# Designing an antibody Fv against a bacterial DUF3887 domain-containing protein

Target sequence: MRQKTRSFAILVLTLLLLCGCRGNPLPVGMEEETLLKHGREAAVLLASGDYEEVLDRMREDVAAGVTVEEIQKLVIQQTDGAGVYKEIDSAMATGQSSDGETYGVAVIYCKYSKKNVLFRLAFDSDYELIGLEVRKP

Starting Fv, numbered sequentially along each chain: VH: QVQLQQWGAGLLKPSETLSLTCGVYGESLIGYIWSWVRQPPGKRLEWIGEITYSGITNYHPSLKSRVTISLDMSKNQFSLNLTSVTAADTAVYFCARAMEWLPYKMGPWGQGTLVTVSS VL: DIQMTQSPSFVSASVGDRVTITCRASQGVLKRLAWYQQKPGKAPKLVIYAASFLGSGVPSRFSGSGSGTEFTLTISSLQPEDFATYYCQHLYEGSSFGQGTKLEIK

Co-folded model of the target and the binder:
Amino acid sequence: MRQKTRSFAILVLTLLLLCGCRGNPLPVGMEEETLLKHGREAAVLLASGDYEEVLDRMREDVAAGVTVEEIQKLVIQQTDGAGVYKEIDSAMATGQSSDGETYGVAVIYCKYSKKNVLFRLAFDSDYELIGLEVRKP
Amino acid sequence: QVQLQQWGAGLLKPSETLSLTCGVYGESLIGYIWSWVRQPPGKRLEWIGEITYSGITNYHPSLKSRVTISLDMSKNQFSLNLTSVTAADTAVYFCARAMEWLPYKMGPWGQGTLVTVSS
Amino acid sequence: DIQMTQSPSFVSASVGDRVTITCRASQGVLKRLAWYQQKPGKAPKLVIYAASFLGSGVPSRFSGSGSGTEFTLTISSLQPEDFATYYCQHLYEGSSFGQGTKLEIK
Repeated sequence: MRQKTRSFAILVLTLLLLCGCRGNPLPVGMEEETLLKHGREAAVLLASGDYEEVLDRMREDVAAGVTVEEIQKLVIQQTDGAGVYKEIDSAMATGQSSDGETYGVAVIYCKYSKKNVLFRLAFDSDYELIGLEVRKP
Repeated sequence: QVQLQQWGAGLLKPSETLSLTCGVYGESLIGYIWSWVRQPPGKRLEWIGEITYSGITNYHPSLKSRVTISLDMSKNQFSLNLTSVTAADTAVYFCARAMEWLPYKMGPWGQGTLVTVSS
Repeated sequence: DIQMTQSPSFVSASVGDRVTITCRASQGVLKRLAWYQQKPGKAPKLVIYAASFLGSGVPSRFSGSGSGTEFTLTISSLQPEDFATYYCQHLYEGSSFGQGTKLEIK
């Protein structure tokens, strides 16, 4: 079956992968360390295949439109050829805005046995997951 | 505030090409899907198609052979071409922003352009 | 191609009434379903997204429900400014709109 290319990416964060010199401010009231804690937890869930737990962490309006199977397909496709998850290498935080909403993005670099994998995880001001992107750097 | 404004010729003869442009003000094209929707007089909204900011298109199957949606990143604009028009293509045409990501929704919209194809 | 069918096509109601409009999809669309209000000569305005969530600035008298193939839009206490045509839209794969429901206020 040849799939039409409306990607299953839940949020495409098209900026901010520069050298990490500077990011946009986080939403008012968001703590960077708390954001990174949520980001690391979500990245580990994705890397370990715990997609139901990832869905449970999504904000209701986002979760309403996606299935566990779609999350699984995204992760499997984007980690193809990377090997087995090993550890988180580094993490950084930045703010972003879309559609009038400001949110926090946790960028989590993970070591896999063959290639590294980048998880970009967007959270609203209540630390609910509203977007994810998975790719090889 | 994000605003979409559209322009183009509103009166066509059969077999001509419909060409409309939508300018996006107050935000970049990047990160969104850009769509065209039409509404024949007194009838329902009809989704024509869309283009992602990266250039990937998706068109309604009934129009796919005649429609082209394009981006101009330097002008922050996107356009609709519909070839070989007939009276059945008479409609108000709207441009609109769509979300590439969940939760999916459409808006803001352009002001609409009535295109009349004479018979 | 997913087809959207609305009912009723027309509603005549008084200020203060409760109005319910339904939308049926020819195949499941999860909750990738939006509702729009359109007044004559104007572009549509988002009312509900993700089946049940209010659009920005939309009064709380509007509500949506449903999943899969069956969806409803409810206006709990109709106001004069609610006179319009209402459309459902799926955003599952591509998009399409329902036929519309014209709401007239007596």

All structures and outcomes here are computed predictions, not measurements.

## Design 1

Heavy Glu50 forms a salt bridge with target Arg6, heavy Trp101 rests against target Leu11, and light Tyr49 hydrogen-bonds to target Asp61. Do heavy E50S, heavy W101I and light Y49K together damage the interface?

Yes, predicted binding suffers badly, and the starting Fv remains the running best. No reliable pose emerges, so the new contacts are unknown. Losing a charge pair and two aromatic contacts may explain the result, but no single substitution can be blamed.

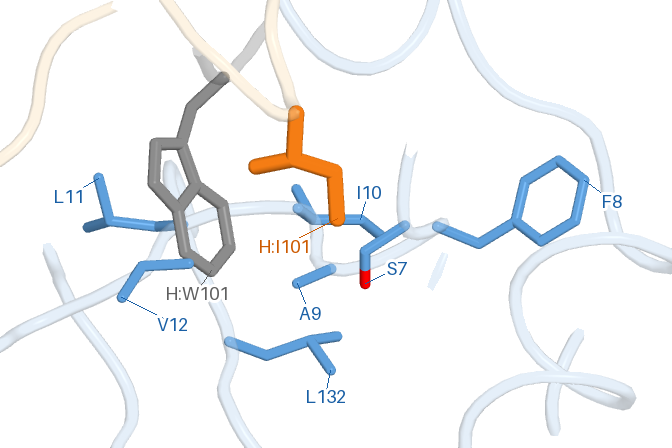
Heavy W101I, laid onto the earlier pose, with the old side chain gray, the new one orange and target residues including Phe8, Leu11 and Leu132 blue. Here and below, any dashes link polar atoms that lie close in one sampled model; the description keeps to bonds found in a majority of the models.

## Design 2

Heavy Tyr32 hydrogen-bonds to target Ser98 and the Asp99 backbone, heavy Tyr53 grazes target Val12 and Thr14, and heavy Ile56 grazes target Thr5. Are heavy Y32K, Y53N and I56V together a gain, a loss or a wash?

A predicted loss. The pose shifts, heavy Lys32 only brushes target Ser98, and the other new residues make no lasting contact. Tyr32's lost hydrogen bonds are a plausible cause, though not an isolated one.

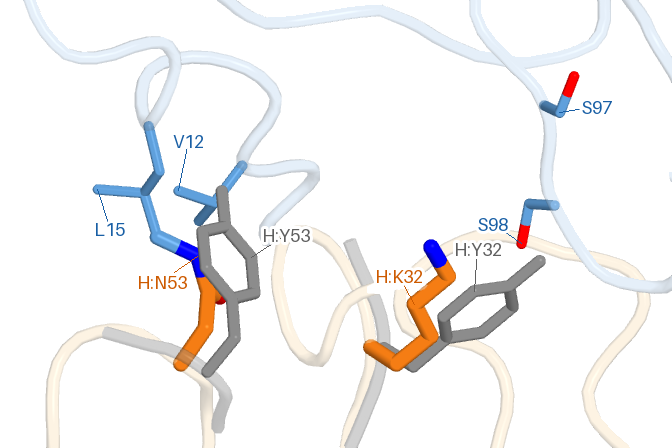
Heavy Y53N and Y32K near target Val12, Leu15 and Ser98, with the old binder laid onto the new pose.

## Design 3

Light Leu30, in CDR-L1, lies against target Thr67. Is it correct to say that light L30I outperforms the running best?

It is, in the prediction, and L30I is carried forward. Ile30 keeps the contact and also reaches target Gly65. Branching closer to the backbone probably fits this surface more snugly.

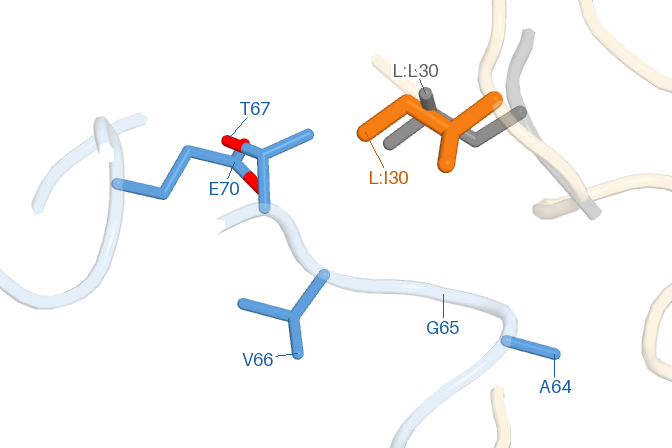
Light L30I beside target Gly65, Val66 and Thr67.

## Design 4

Heavy Arg97, in CDR-H3, forms a salt bridge with target Asp99. True or false: heavy R97N is predicted to bind less tightly than the running best?

True, modelled binding weakens. Asn97 loses touch with the target and the pose shifts: heavy Tyr104 gains contacts with target Val62 and Gly65, while heavy Pro103 leaves target Asp61. A short, neutral amide probably cannot replace arginine's reach and charge.

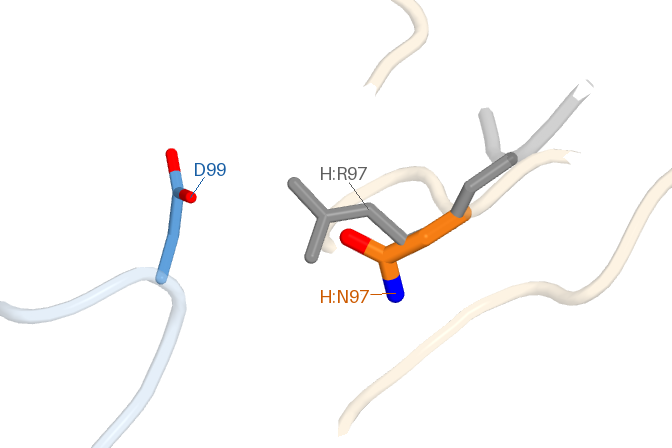
Heavy R97N with target Asp99.

## Design 5

Heavy Asn58, in CDR-H2, only brushes target Gln3. Does heavy N58D damage the interface?

No, it is predicted to benefit binding, and it joins the running best. Asp58 forms a salt bridge with target Arg2, while heavy Ile33 and Glu50 gain contacts with target Thr5. Adding negative charge at nearly the same size seems to suit this basic stretch.

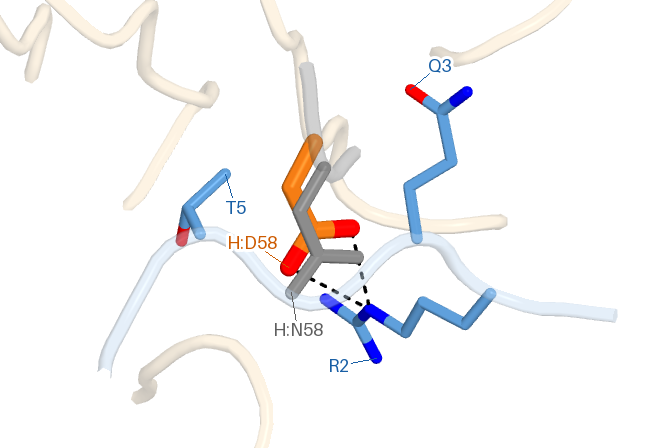
Heavy N58D with target Arg2, Gln3 and Thr5.

## Design 6

Heavy Met99, in CDR-H3, lies against target Asp99, and its backbone hydrogen-bonds to target Arg6. A quick check on heavy M99P: gain, loss or wash?

A computed loss. Pro99 still meets target Asp99, but the hydrogen bond disappears, and the shifted pose also loses a backbone bond between heavy Glu100 and target Ser7. Proline's rigid ring may reshape the loop in a way that these surroundings do not accommodate.

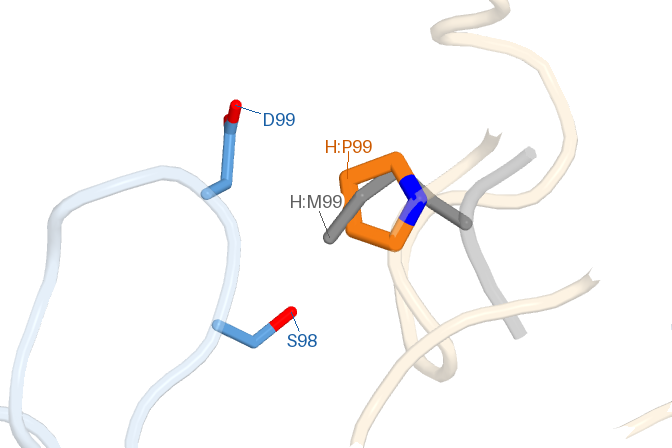
Heavy M99P near target Ser98 and Asp99, with the old binder laid onto the new pose.

## Design 7

Heavy Glu50 bonds with target Thr5 and Arg6, heavy Pro103 rests on target Asp61, and light Glu93 grazes target Arg2. Does combining heavy E50K, heavy P103L and light E93S outperform the running best?

No, it is predicted to underperform by a wide margin. The pose moves, and although heavy Leu103 still meets target Asp61, heavy Lys50 and light Ser93 find no steady partner. Reversing a charge beside target Arg6 is a likely contributor, but its effect is not isolated.

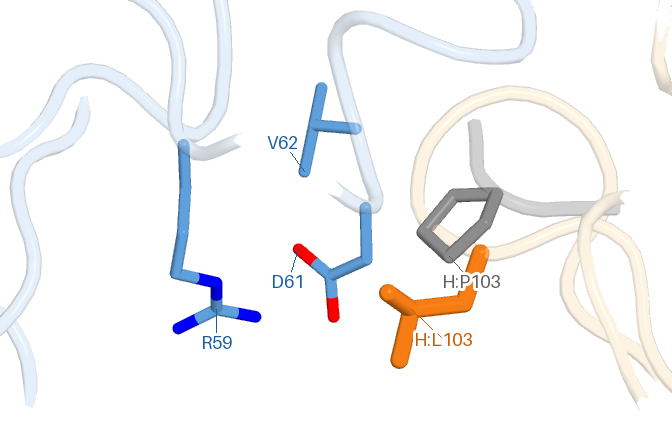
Heavy P103L with target Arg59, Asp61 and Val62.

## Design 8

Light Leu91, in CDR-L3, makes glancing contact with target Arg6. True or false: light L91N loosens predicted binding?

True, this design is expected to bind less tightly. Asn91 has no stable target contact, and heavy Ile33 and Glu50 lose their hold on target Thr5. A hydrophobic residue here may support the neighbouring loops better than a small polar one.

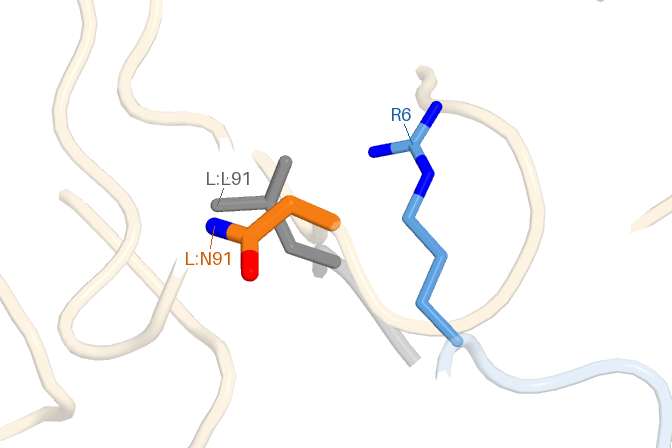
Light L91N with target Arg6.

## Design 9

Light Ser52, in CDR-L2, has no regular contact with the target. Does light S52A harm the interface?

No, predicted binding holds about level, and the running best keeps serine. Ala52 finds no partner either, suggesting that the hydroxyl contributes little.

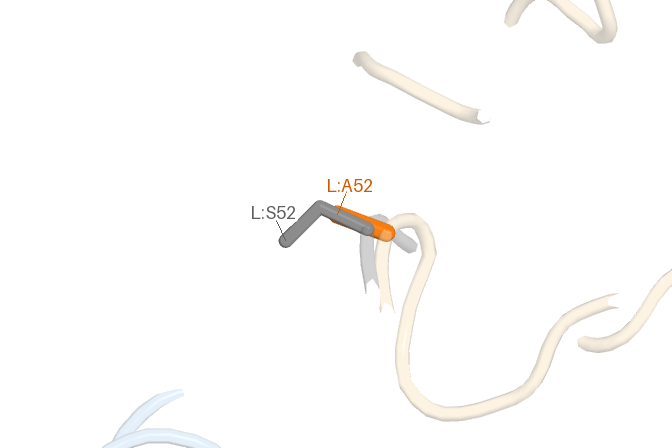
Light S52A, with no target residue close enough to draw.

## Design 10

Heavy Gly31 has no steady target contact, heavy Met99 touches target Asp99 and bonds through its backbone to Arg6, and light Leu91 grazes that arginine. Are heavy G31P, heavy M99P and light L91F a gain, a loss or a wash?

A predicted gain, and all three are carried forward. In a shifted pose, heavy Pro31 sits against target Gln96 and Ser98, heavy Pro99 stays on target Asp99, and heavy Trp101 reaches target Leu132. Light Phe91 has no lasting target contact, and some packing on target Thr5 and Arg6 is lost.

New packing against the target's strands may outweigh those losses. Since M99P alone is unfavourable, the benefit appears to depend on one or both of its companions.

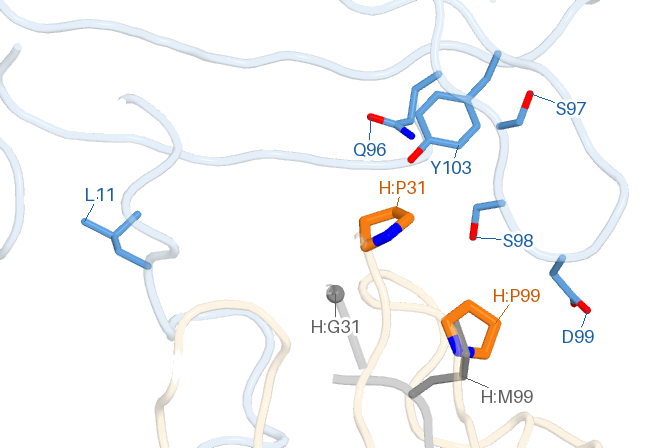
Heavy M99P and G31P with target Gln96, Ser98 and Asp99.

## Design 11

Heavy Leu102, in CDR-H3, nestles against target Asp61 and Val62. Is it fair to say that heavy L102F outperforms the running best?

No, it underperforms in the prediction. Phe102 keeps only the Val62 contact, and heavy Tyr104 loses its hydrogen bond to that residue's backbone and its packing against target Gly65. The larger ring may crowd the loop, and new contacts with target Ala9 and Thr14 apparently do not compensate.

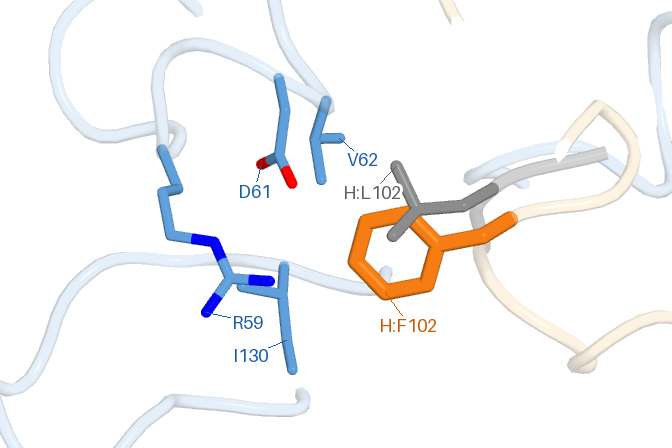
Heavy L102F with target Asp61, Val62 and Ile130.

## Design 12

Light Tyr49, a framework residue, lies against target Asp61 and hydrogen-bonds to it. True or false: light Y49H weakens modelled binding?

True, the predicted hold is weaker. His49 only skims target Asp61, the pose shifts, and heavy Arg97 loses packing against target Asp99. Histidine is probably too short to reproduce the bond made by tyrosine's hydroxyl.

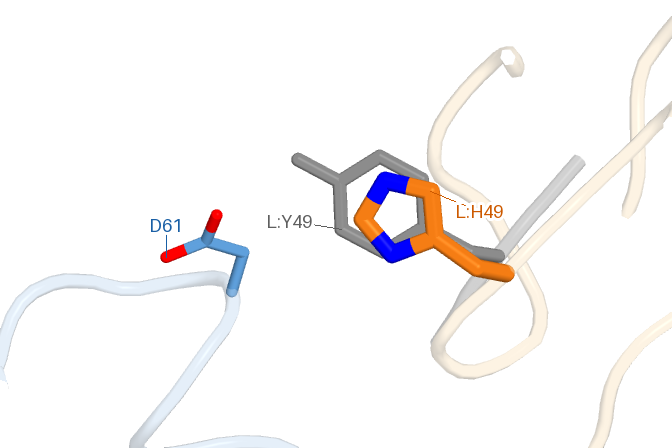
Light Y49H with target Asp61.

## Design 13

Heavy Tyr53, heavy Pro103 and light Phe91 have no steady target contacts in the running best. Do heavy Y53L, heavy P103A and light F91T damage the interface?

Yes, predicted binding suffers greatly. Heavy Leu53 finds no partner, heavy Ala103 brushes target Asp61 and Val62, and light Thr91 brushes target Arg6 and Ser7. As the pose shifts, heavy Pro99, Trp101 and Leu102 lose packing on target Asp99, Ile130 and Asp61, respectively. Direct contacts at the substituted positions do not explain this, but the old residues may help shape the loops.

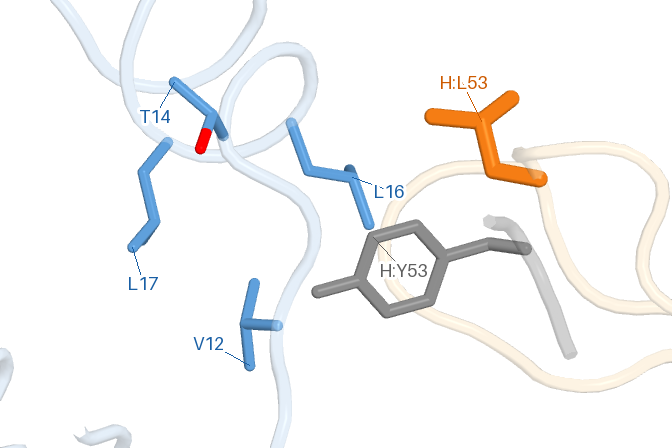
Heavy Y53L with target Val12, Thr14 and Leu16.

## Design 14

Heavy Ile56, in CDR-H2, just reaches target Thr5. A quick check on heavy I56V alone: gain, loss or wash?

A predicted wash, so isoleucine stays. The shorter valine gives up a marginal contact that apparently matters little. This hints that the other substitutions drive the loss in design 2, although the background differs.

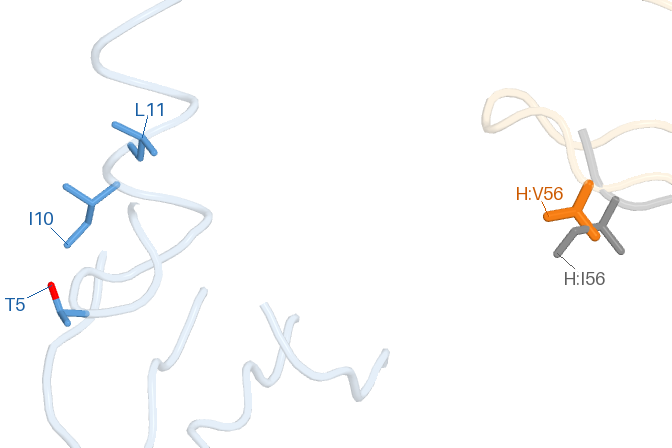
Heavy I56V with target Thr5, Ile10 and Leu11.

## Design 15

Heavy Ser35 has no lasting target contact, heavy Ile56 skims target Thr5, and light Tyr92 skims target Glu70. Does combining heavy S35N, heavy I56H and light Y92N outperform the running best?

No, predicted performance is on par, and none is kept. The pose shifts, and none of the new residues engages the target steadily. These positions seem to contribute little, though opposing effects could cancel.

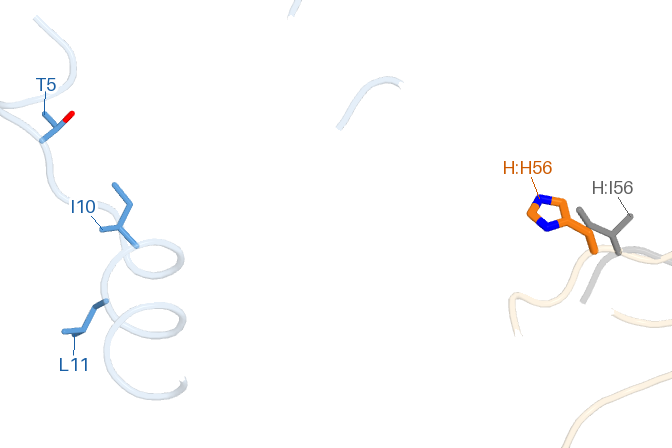
Heavy I56H with target Thr5, Ile10 and Leu11.

## The overall best

Design 10 is the overall best, with a confidently predicted interface and far better computed binding than the start. It carries heavy G31P, N58D and M99P, and light L30I and L91F.

Final sequence: VH: QVQLQQWGAGLLKPSETLSLTCGVYGESLIPYIWSWVRQPPGKRLEWIGEITYSGITDYHPSLKSRVTISLDMSKNQFSLNLTSVTAADTAVYFCARAPEWLPYKMGPWGQGTLVTVSS VL: DIQMTQSPSFVSASVGDRVTITCRASQGVIKRLAWYQQKPGKAPKLVIYAASFLGSGVPSRFSGSGSGTEFTLTISSLQPEDFATYYCQHFYEGSSFGQGTKLEIK

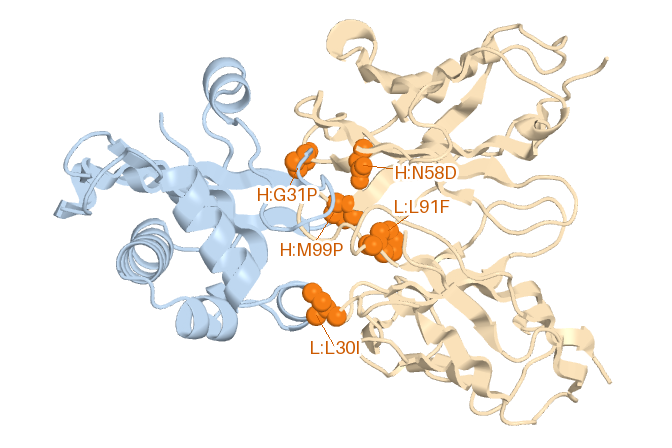
The whole final complex, with the target pale blue, the binder pale orange and side chains that differ from the start as orange spheres.

## What does this target want from a binder?

Around target Asp99, the predictions favour long, positive side chains: heavy Arg97 and Lys105 both form salt bridges there. Nearby, heavy Pro31 and Tyr32 lay their rings against target Ser98.

Around target Asp61 and Val62, they favour tyrosine hydrogen bonds from light Tyr49 and heavy Tyr104, and leucine over phenylalanine at heavy 102. Further along, branched light Ile30 meets target Thr67, and positive light Arg32 pairs with target Glu70. The large ring of heavy Trp101 covers hydrophobic target Phe8, Ile130 and Leu132. Heavy Tyr104, heavy Lys105 and light Arg32 are never substituted, so their roles rest on modelled contacts alone.

Near the target's basic N-terminus, the predictions favour an acid at heavy 58, although in the final pose it is heavy Thr57 that bonds to target Arg2.

They disfavour shortening heavy Arg97 or light Tyr49, placing a small polar residue at light 91, and introducing heavy Pro99 alone. Lysine at heavy 50 is also suspect, though tested only in combination. Light 52 and heavy 56 tolerate conservative changes, but a lack of target contact does not guarantee that a residue can be replaced freely.